A site that mixes exposed hydrocarbon with charged groups poses a double problem: a binder must cover the nonpolar surface without stripping water from charges it cannot pair. The target here, a DUF1330 domain-containing protein from Actinomycetes, presents such a site across a helix and neighbouring strands, and the binder is a nanobody. All structures and shifts in binding described here come from computation, not experiment.

The target sequence is: MPAYVIVNADVNDEEAGLAYAPVAQKSILDHGGRYLVAGPTPEPVEGTWDSSRFLVIEFPDMDRIREWYDSPEYRRAREIREGKVGVGMLFVEGAPPEGFSLPD

The starting nanobody, numbered sequentially rather than by an antibody scheme, is: QVQLQESGGGLVQAGGSLRLSCAASGRTDSIALTGWFRQAPGKEREFVAAITWSEGVTNYADSVKGRFTISRDNAKNTVYLQMNSLKPEDTAVYYCAASDWILALINPDYWGQGTQVTVSS

This is the structural model for those sequences.
Amino acid sequence: MPAYVIVNADVNDEEAGLAYAPVAQKSILDHGGRYLVAGPTPEPVEGTWDSSRFLVIEFPDMDRIREWYDSPEYRRAREIREGKVGVGMLFVEGAPPEGFSLPD
Amino acid sequence: QVQLQESGGGLVQAGGSLRLSCAASGRTDSIALTGWFRQAPGKEREFVAAITWSEGVTNYADSVKGRFTISRDNAKNTVYLQMNSLKPEDTAVYYCAASDWILALINPDYWGQGTQVTVSS
């Protein structure tokens, strides 16, 4: 069942951001991630939202996300961004609730 | 909305130098990052170098570090790639690319049409 990494990010330190991006992107792709939304500024409509640049990354399942997040490759990227790139990050399982059916 | 035009490609002997230029036009006030990619025949396009427009921070691929220098002239909306100590493996079509976000390095929003660089032995 697909699962998703949902990120908002704010680059306060350009050197750190530029160093982080290729390492993070490579780690995501190497662990089976696929970018669905890659950095637009979202349009807020209702409620209060952090409107920083937005990413949605699909993985094959939640276990692959946890493997990626704790991988040596992404731990190196996390060290690069520590205290220098503002990141909010969520992991979300994409399976519909039991009994929910989608049309063929 | 942003157009990129490369120039400066050509044929050069190994050990020689070339300088590529990338002029940006259109809605250039949104550009945060400009960079160079290259693609050799039969290979995937690869990152070469990038520079941020605000602070001028640079990043280089390991294969070109110490030989290539990226720079910018913000008054002219132009980015340069000085390529020194050229090798036959640097032969490729070089593409200028730009993004409105620093973290979009591998997936730039705008691309030029490319300029051929050929390095003979």

At the outset, the binder's CDR1 and CDR2 loops meet the target helix around Glu14 and Leu18. CDR3 lies along that helix and reaches the strands, where binder Asp100 pairs with target Arg53.

The first design, S54R/V57A/N59V, scores about level with the start, which remains the working design. Binder Ala57 still lies against target Glu14 and Glu15, while Val59 keeps its contact with target Leu18 but gives up a hydrogen bond to that residue's backbone. The bond may be dispensable, or offset by new packing elsewhere.

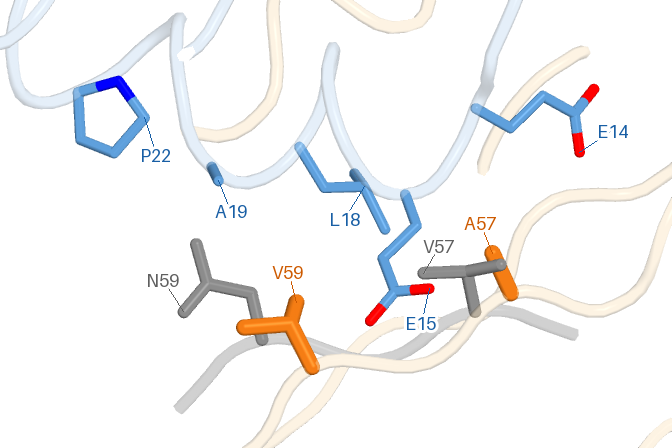
V57A and N59V near target Glu14, Glu15 and Leu18, with old side chains gray, new ones orange and target residues blue. The close-ups each come from a single predicted structure, whose polar contacts are dashed; some don't hold up in repeat predictions, and the text doesn't count them.

A50K/S54Y/L103E scores far below the working design. No reliable binding geometry emerges, but binder Leu103 had rested on target Val11, Gly17 and Tyr20, and a carboxylate would plausibly be costly to bury there.

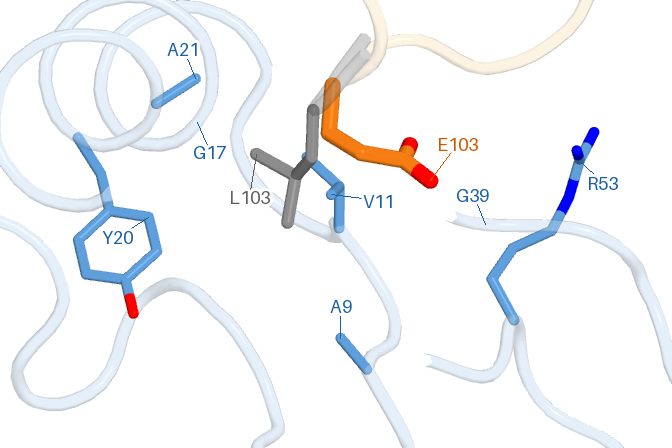
L103E, laid onto the earlier design's pose, near target Val11, Gly17 and Tyr20.

T52L/D100E/A104G is predicted to destabilize the complex. Its placement is uncertain, leaving only the old contacts as clues. Leucine lacks the hydroxyl with which binder Thr52 can hydrogen-bond to target Glu14, and a longer acid may fit target Arg53 less well.

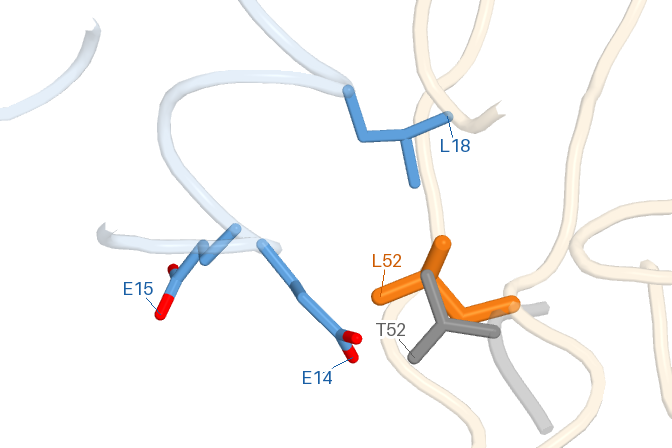
T52L beside target Glu14, Glu15 and Leu18.

W53S/S54R/I106L scores above the start and becomes the working design. Binder Arg54 forms a salt bridge with target Glu14, which serine only grazed, and binder Leu106 covers target Pro22 as well as Gln25. Binder position 53 makes no lasting contact before or after. Arg54 formed no such bridge in the first design, and no single edit can be credited.

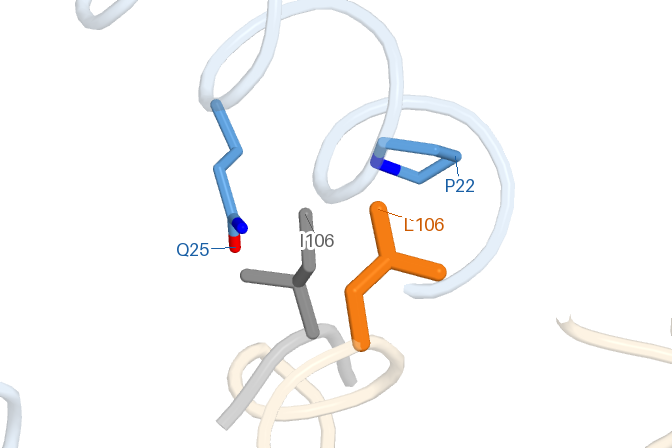
I106L beside target Pro22 and Gln25.

With T52W/R54K/D100G, the prediction is a strongly destabilized complex. The new arrangement is unresolved. Glycine cannot keep the salt bridge to target Arg53, however, and tryptophan may be too bulky for the place binder Thr52 occupies against target Glu14 and Leu18.

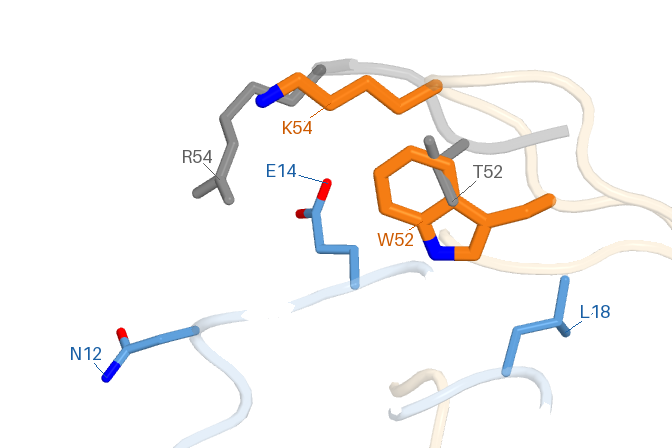
T52W and R54K near target Asn12, Glu14 and Leu18.

R54K/N59V/S99A is predicted to stabilize the complex, and these edits join Ser53 and Leu106 in the working design. Binder Val59 offers target Leu18 a nonpolar partner in place of an amide, and binder Leu105 gains contact with the same leucine. Yet the binder loses its salt bridge to target Glu14, and its Ala99 has no regular partner. Better cover of Leu18 may help, though the contacts explain the gain only partly.

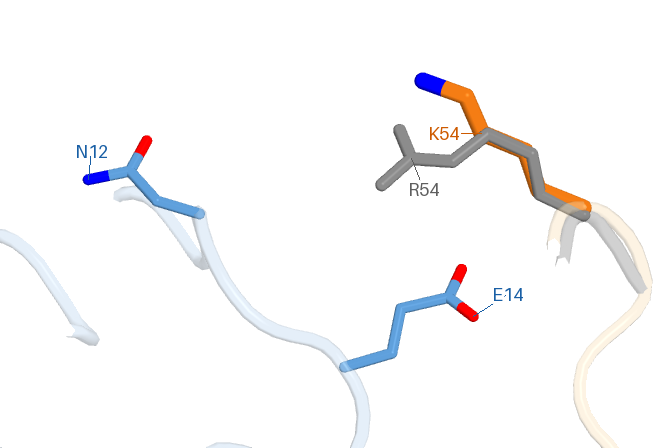
R54K near target Asn12 and Glu14.

V59A/W101F/L105P scores far below this new working design. Binder Phe101 retains target Arg53 and Leu55 but misses Ala9 and Gly39, which the larger tryptophan reached. Binder positions 59 and 105 both retreat from target Leu18, and the salt bridge to target Arg53 disappears, suggesting a looser fit on helix and strands alike.

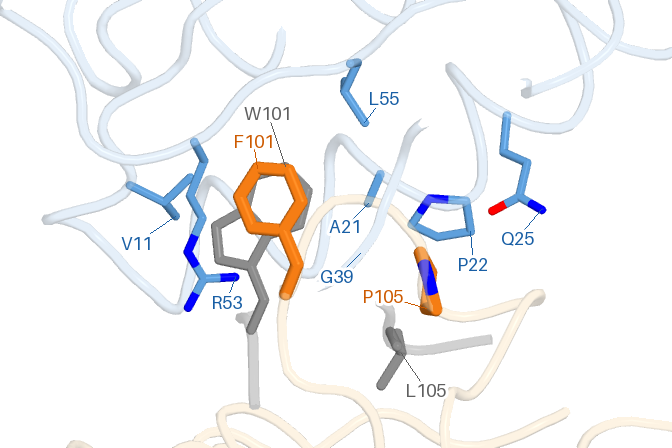
W101F and L105P with target Ala21, Pro22, Gly39, Arg53 and Leu55.

A large destabilization is predicted for E55L/G56T/L103I. There is no dependable structure to explain it. Isoleucine branches closer to the backbone than leucine and may fit poorly among target Val11, Gly17, Tyr20 and Ala21, but the CDR2 edits could equally be responsible.

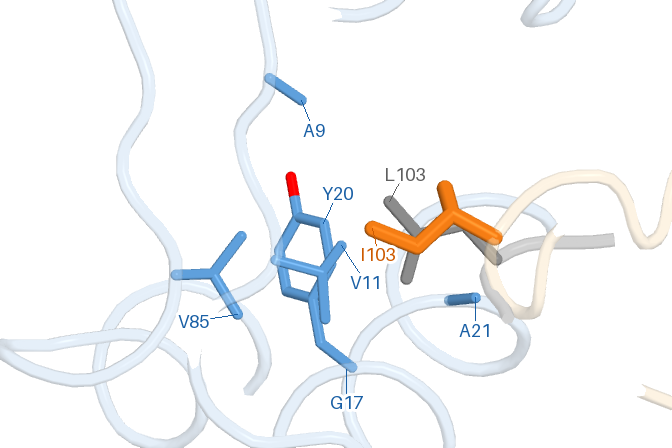
L103I among target Val11, Gly17, Tyr20 and Ala21.

The design carrying G56D/I102V/L103V scores far below the working design. Binder Val102 loses target Glu14 and Gly17, and Val103 keeps only target Ala21, so the shorter side chains probably leave the surface underfilled. Binder Asp56 finds no partner, and the salt bridge to target Arg53 is lost.

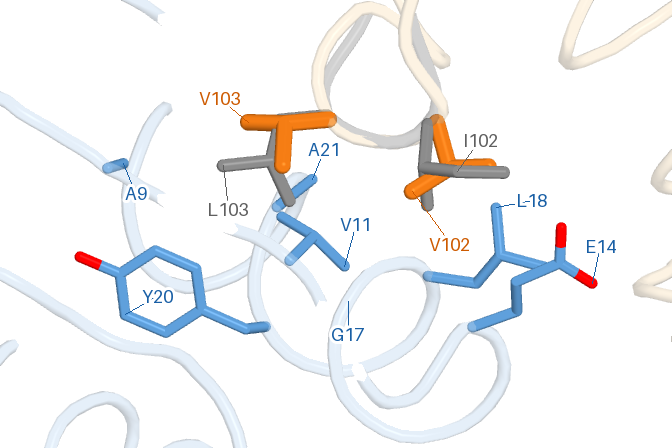
I102V and L103V with target Val11, Gly17, Leu18, Tyr20 and Ala21.

E55L/I102V/L106V is predicted to destabilize the complex greatly. Binder Val102 no longer reaches target Glu14, and binder Asn107 loses its hydrogen bond to target Gln25. Removing the binder's negative charge beside Glu14 might be expected to help, but any benefit is outweighed. The contact changes look modest for so large a drop.

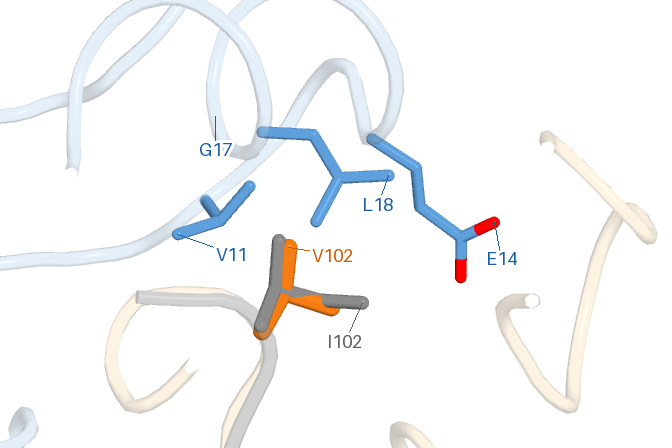
I102V with target Val11, Glu14, Gly17 and Leu18.

For L33I/T52W/D100Y, the score falls far below that of the working design. The nanobody cannot be placed with confidence. As in the earlier design with binder Trp52, crowding near target Glu14 and loss of the acid facing target Arg53 are both plausible causes, and they cannot be separated.

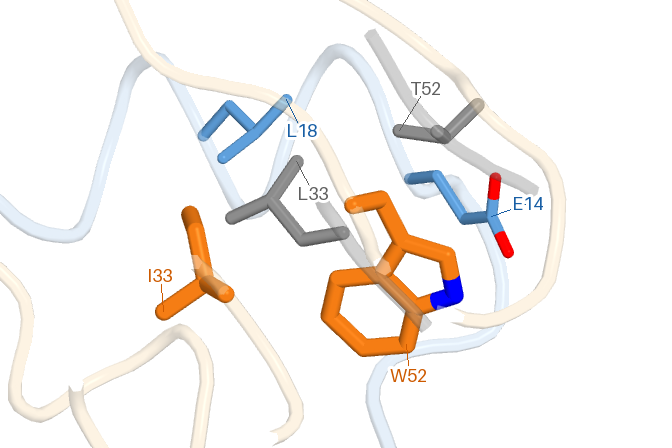
T52W and L33I near target Glu14 and Leu18.

G56D/I102V/L105F scores below the working design. Binder Phe105 adds contact with target Ala21, but Val102 lets go of target Val11 and Gly17, and binder Leu33 and Thr52 come away from target Leu18. The ring apparently does not repay the packing lost elsewhere.

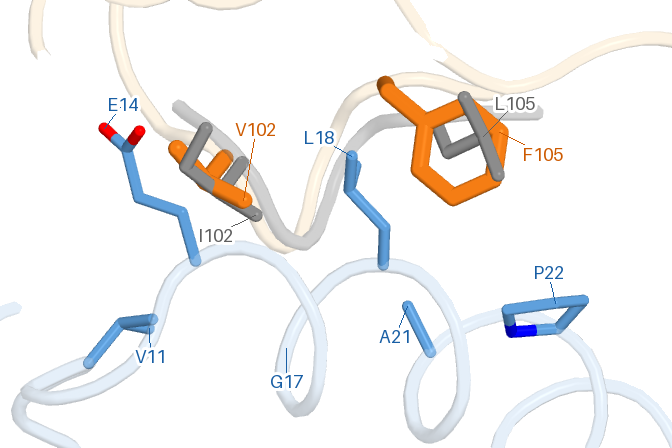
I102V and L105F with target Val11, Gly17, Leu18, Ala21 and Pro22.

Together, E55Q/L103V/L106A are predicted to destabilize the complex severely. Binder Gln55 gains hydrogen bonds to the target backbone at Asn12 and Glu14. However, binder Val103 again holds only target Ala21, Ala106 leaves target Pro22, and the salt bridge to target Arg53 breaks. The added polar bonds seem a poor exchange for these losses.

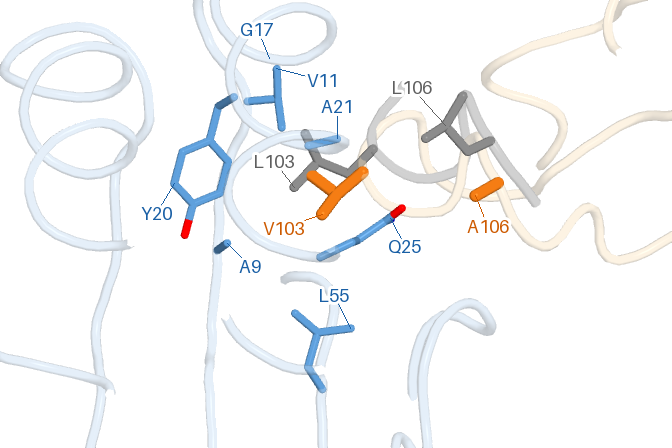
L103V and L106A with target Val11, Tyr20, Ala21 and Gln25.

L33V/T52Y/N107L scores far below the working design. Binder Tyr52 still hydrogen-bonds to target Glu14, but binder Glu55 loses its hold there, and Val33 scarcely reaches target Leu18. Binder position 107 trades its hydrogen bond with target Gln25 for contact with Tyr35. New backbone bonds to Gln25 and a broken bridge to target Arg53 suggest that the whole nanobody shifts.

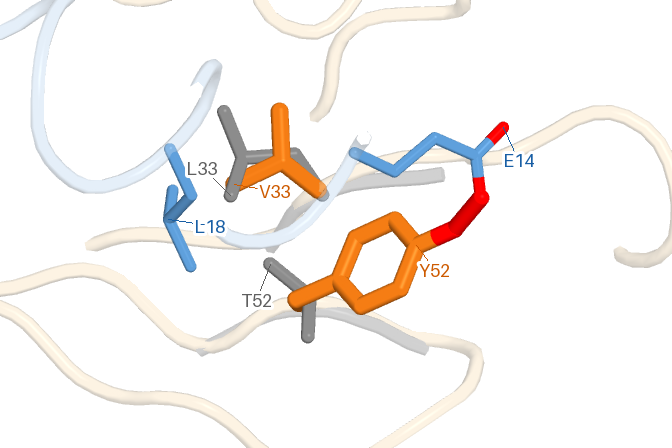
T52Y and L33V near target Glu14 and Leu18, with the old binder laid onto the new pose.

Introducing E55L/D100L/L106I is predicted to leave the complex much less stable. Binder positions 55 and 100 keep their backbone hydrogen bonds, which need no particular side chain, but Leu100 cannot pair with the charge of target Arg53. Binder Ile106 sits on target Gln25 instead of Pro22, and the hydrogen bond from binder Asn107 is lost. Any of these changes may contribute.

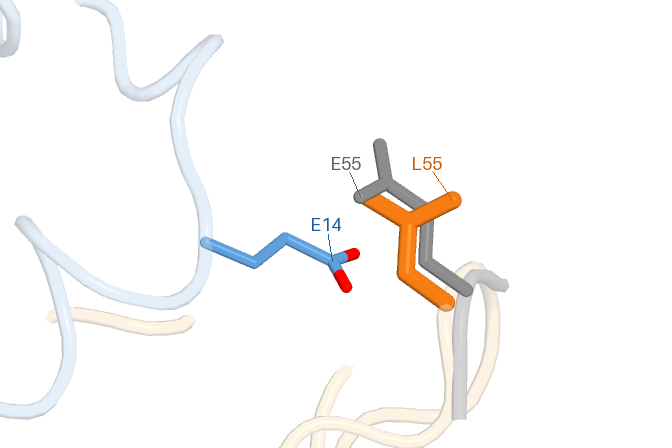
E55L beside target Glu14.

K54R/E55L/L106I scores far below the working design. Binder Arg54 only brushes target Asn12 and Glu14, and Ile106 touches target Pro22 and Gln25, while binder Asn107 again loses its hydrogen bond. These small differences do not readily explain the size of the fall, although E55L recurs in several low-scoring designs.

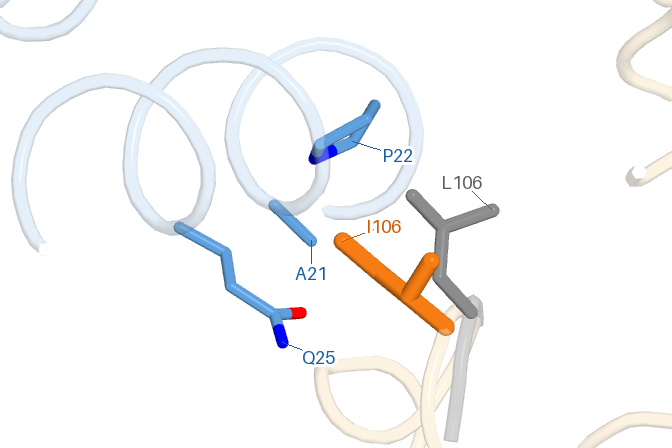
L106I with target Ala21, Pro22 and Gln25.

The best design overall is therefore the sixth, which carries W53S/S54K/N59V/S99A/I106L relative to the start. It scores far above the starting nanobody, and its interface is predicted with moderate confidence.

Its sequence is: QVQLQESGGGLVQAGGSLRLSCAASGRTDSIALTGWFRQAPGKEREFVAAITSKEGVTVYADSVKGRFTISRDNAKNTVYLQMNSLKPEDTAVYYCAAADWILALLNPDYWGQGTQVTVSS

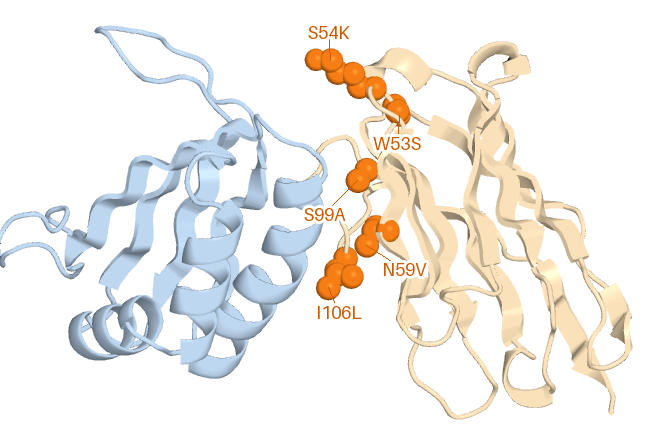
The whole final complex, with the target pale blue, the binder pale orange and side chains that differ from the start as orange spheres.

Because every design combines edits, the preferences at single positions are inferences. The predictions favor a full-sized hydrophobic core in the binder's CDR3: Trp101 on the target strands, with Ile102 and Leu103 against target Val11 and the helix around Gly17. They also favor nonpolar cover of target Leu18 by binder Leu33, Val57, Val59 and Leu105, and of target Pro22 by binder Leu105 and Leu106. Around this core, the preferred polar partners are binder Asp100 for target Arg53, a compact binder Thr52 for target Glu14, and binder Asn107 for target Gln25.

On the binder, the predictions disfavor shortening positions 101 to 103, placing a charge or a beta-branched side chain at 103, enlarging 52, and replacing Asp100. They also favor keeping binder Glu55 despite the like charge of target Glu14 nearby, since every design that replaces it scores far lower, whereas a salt bridge from binder position 54 appears optional.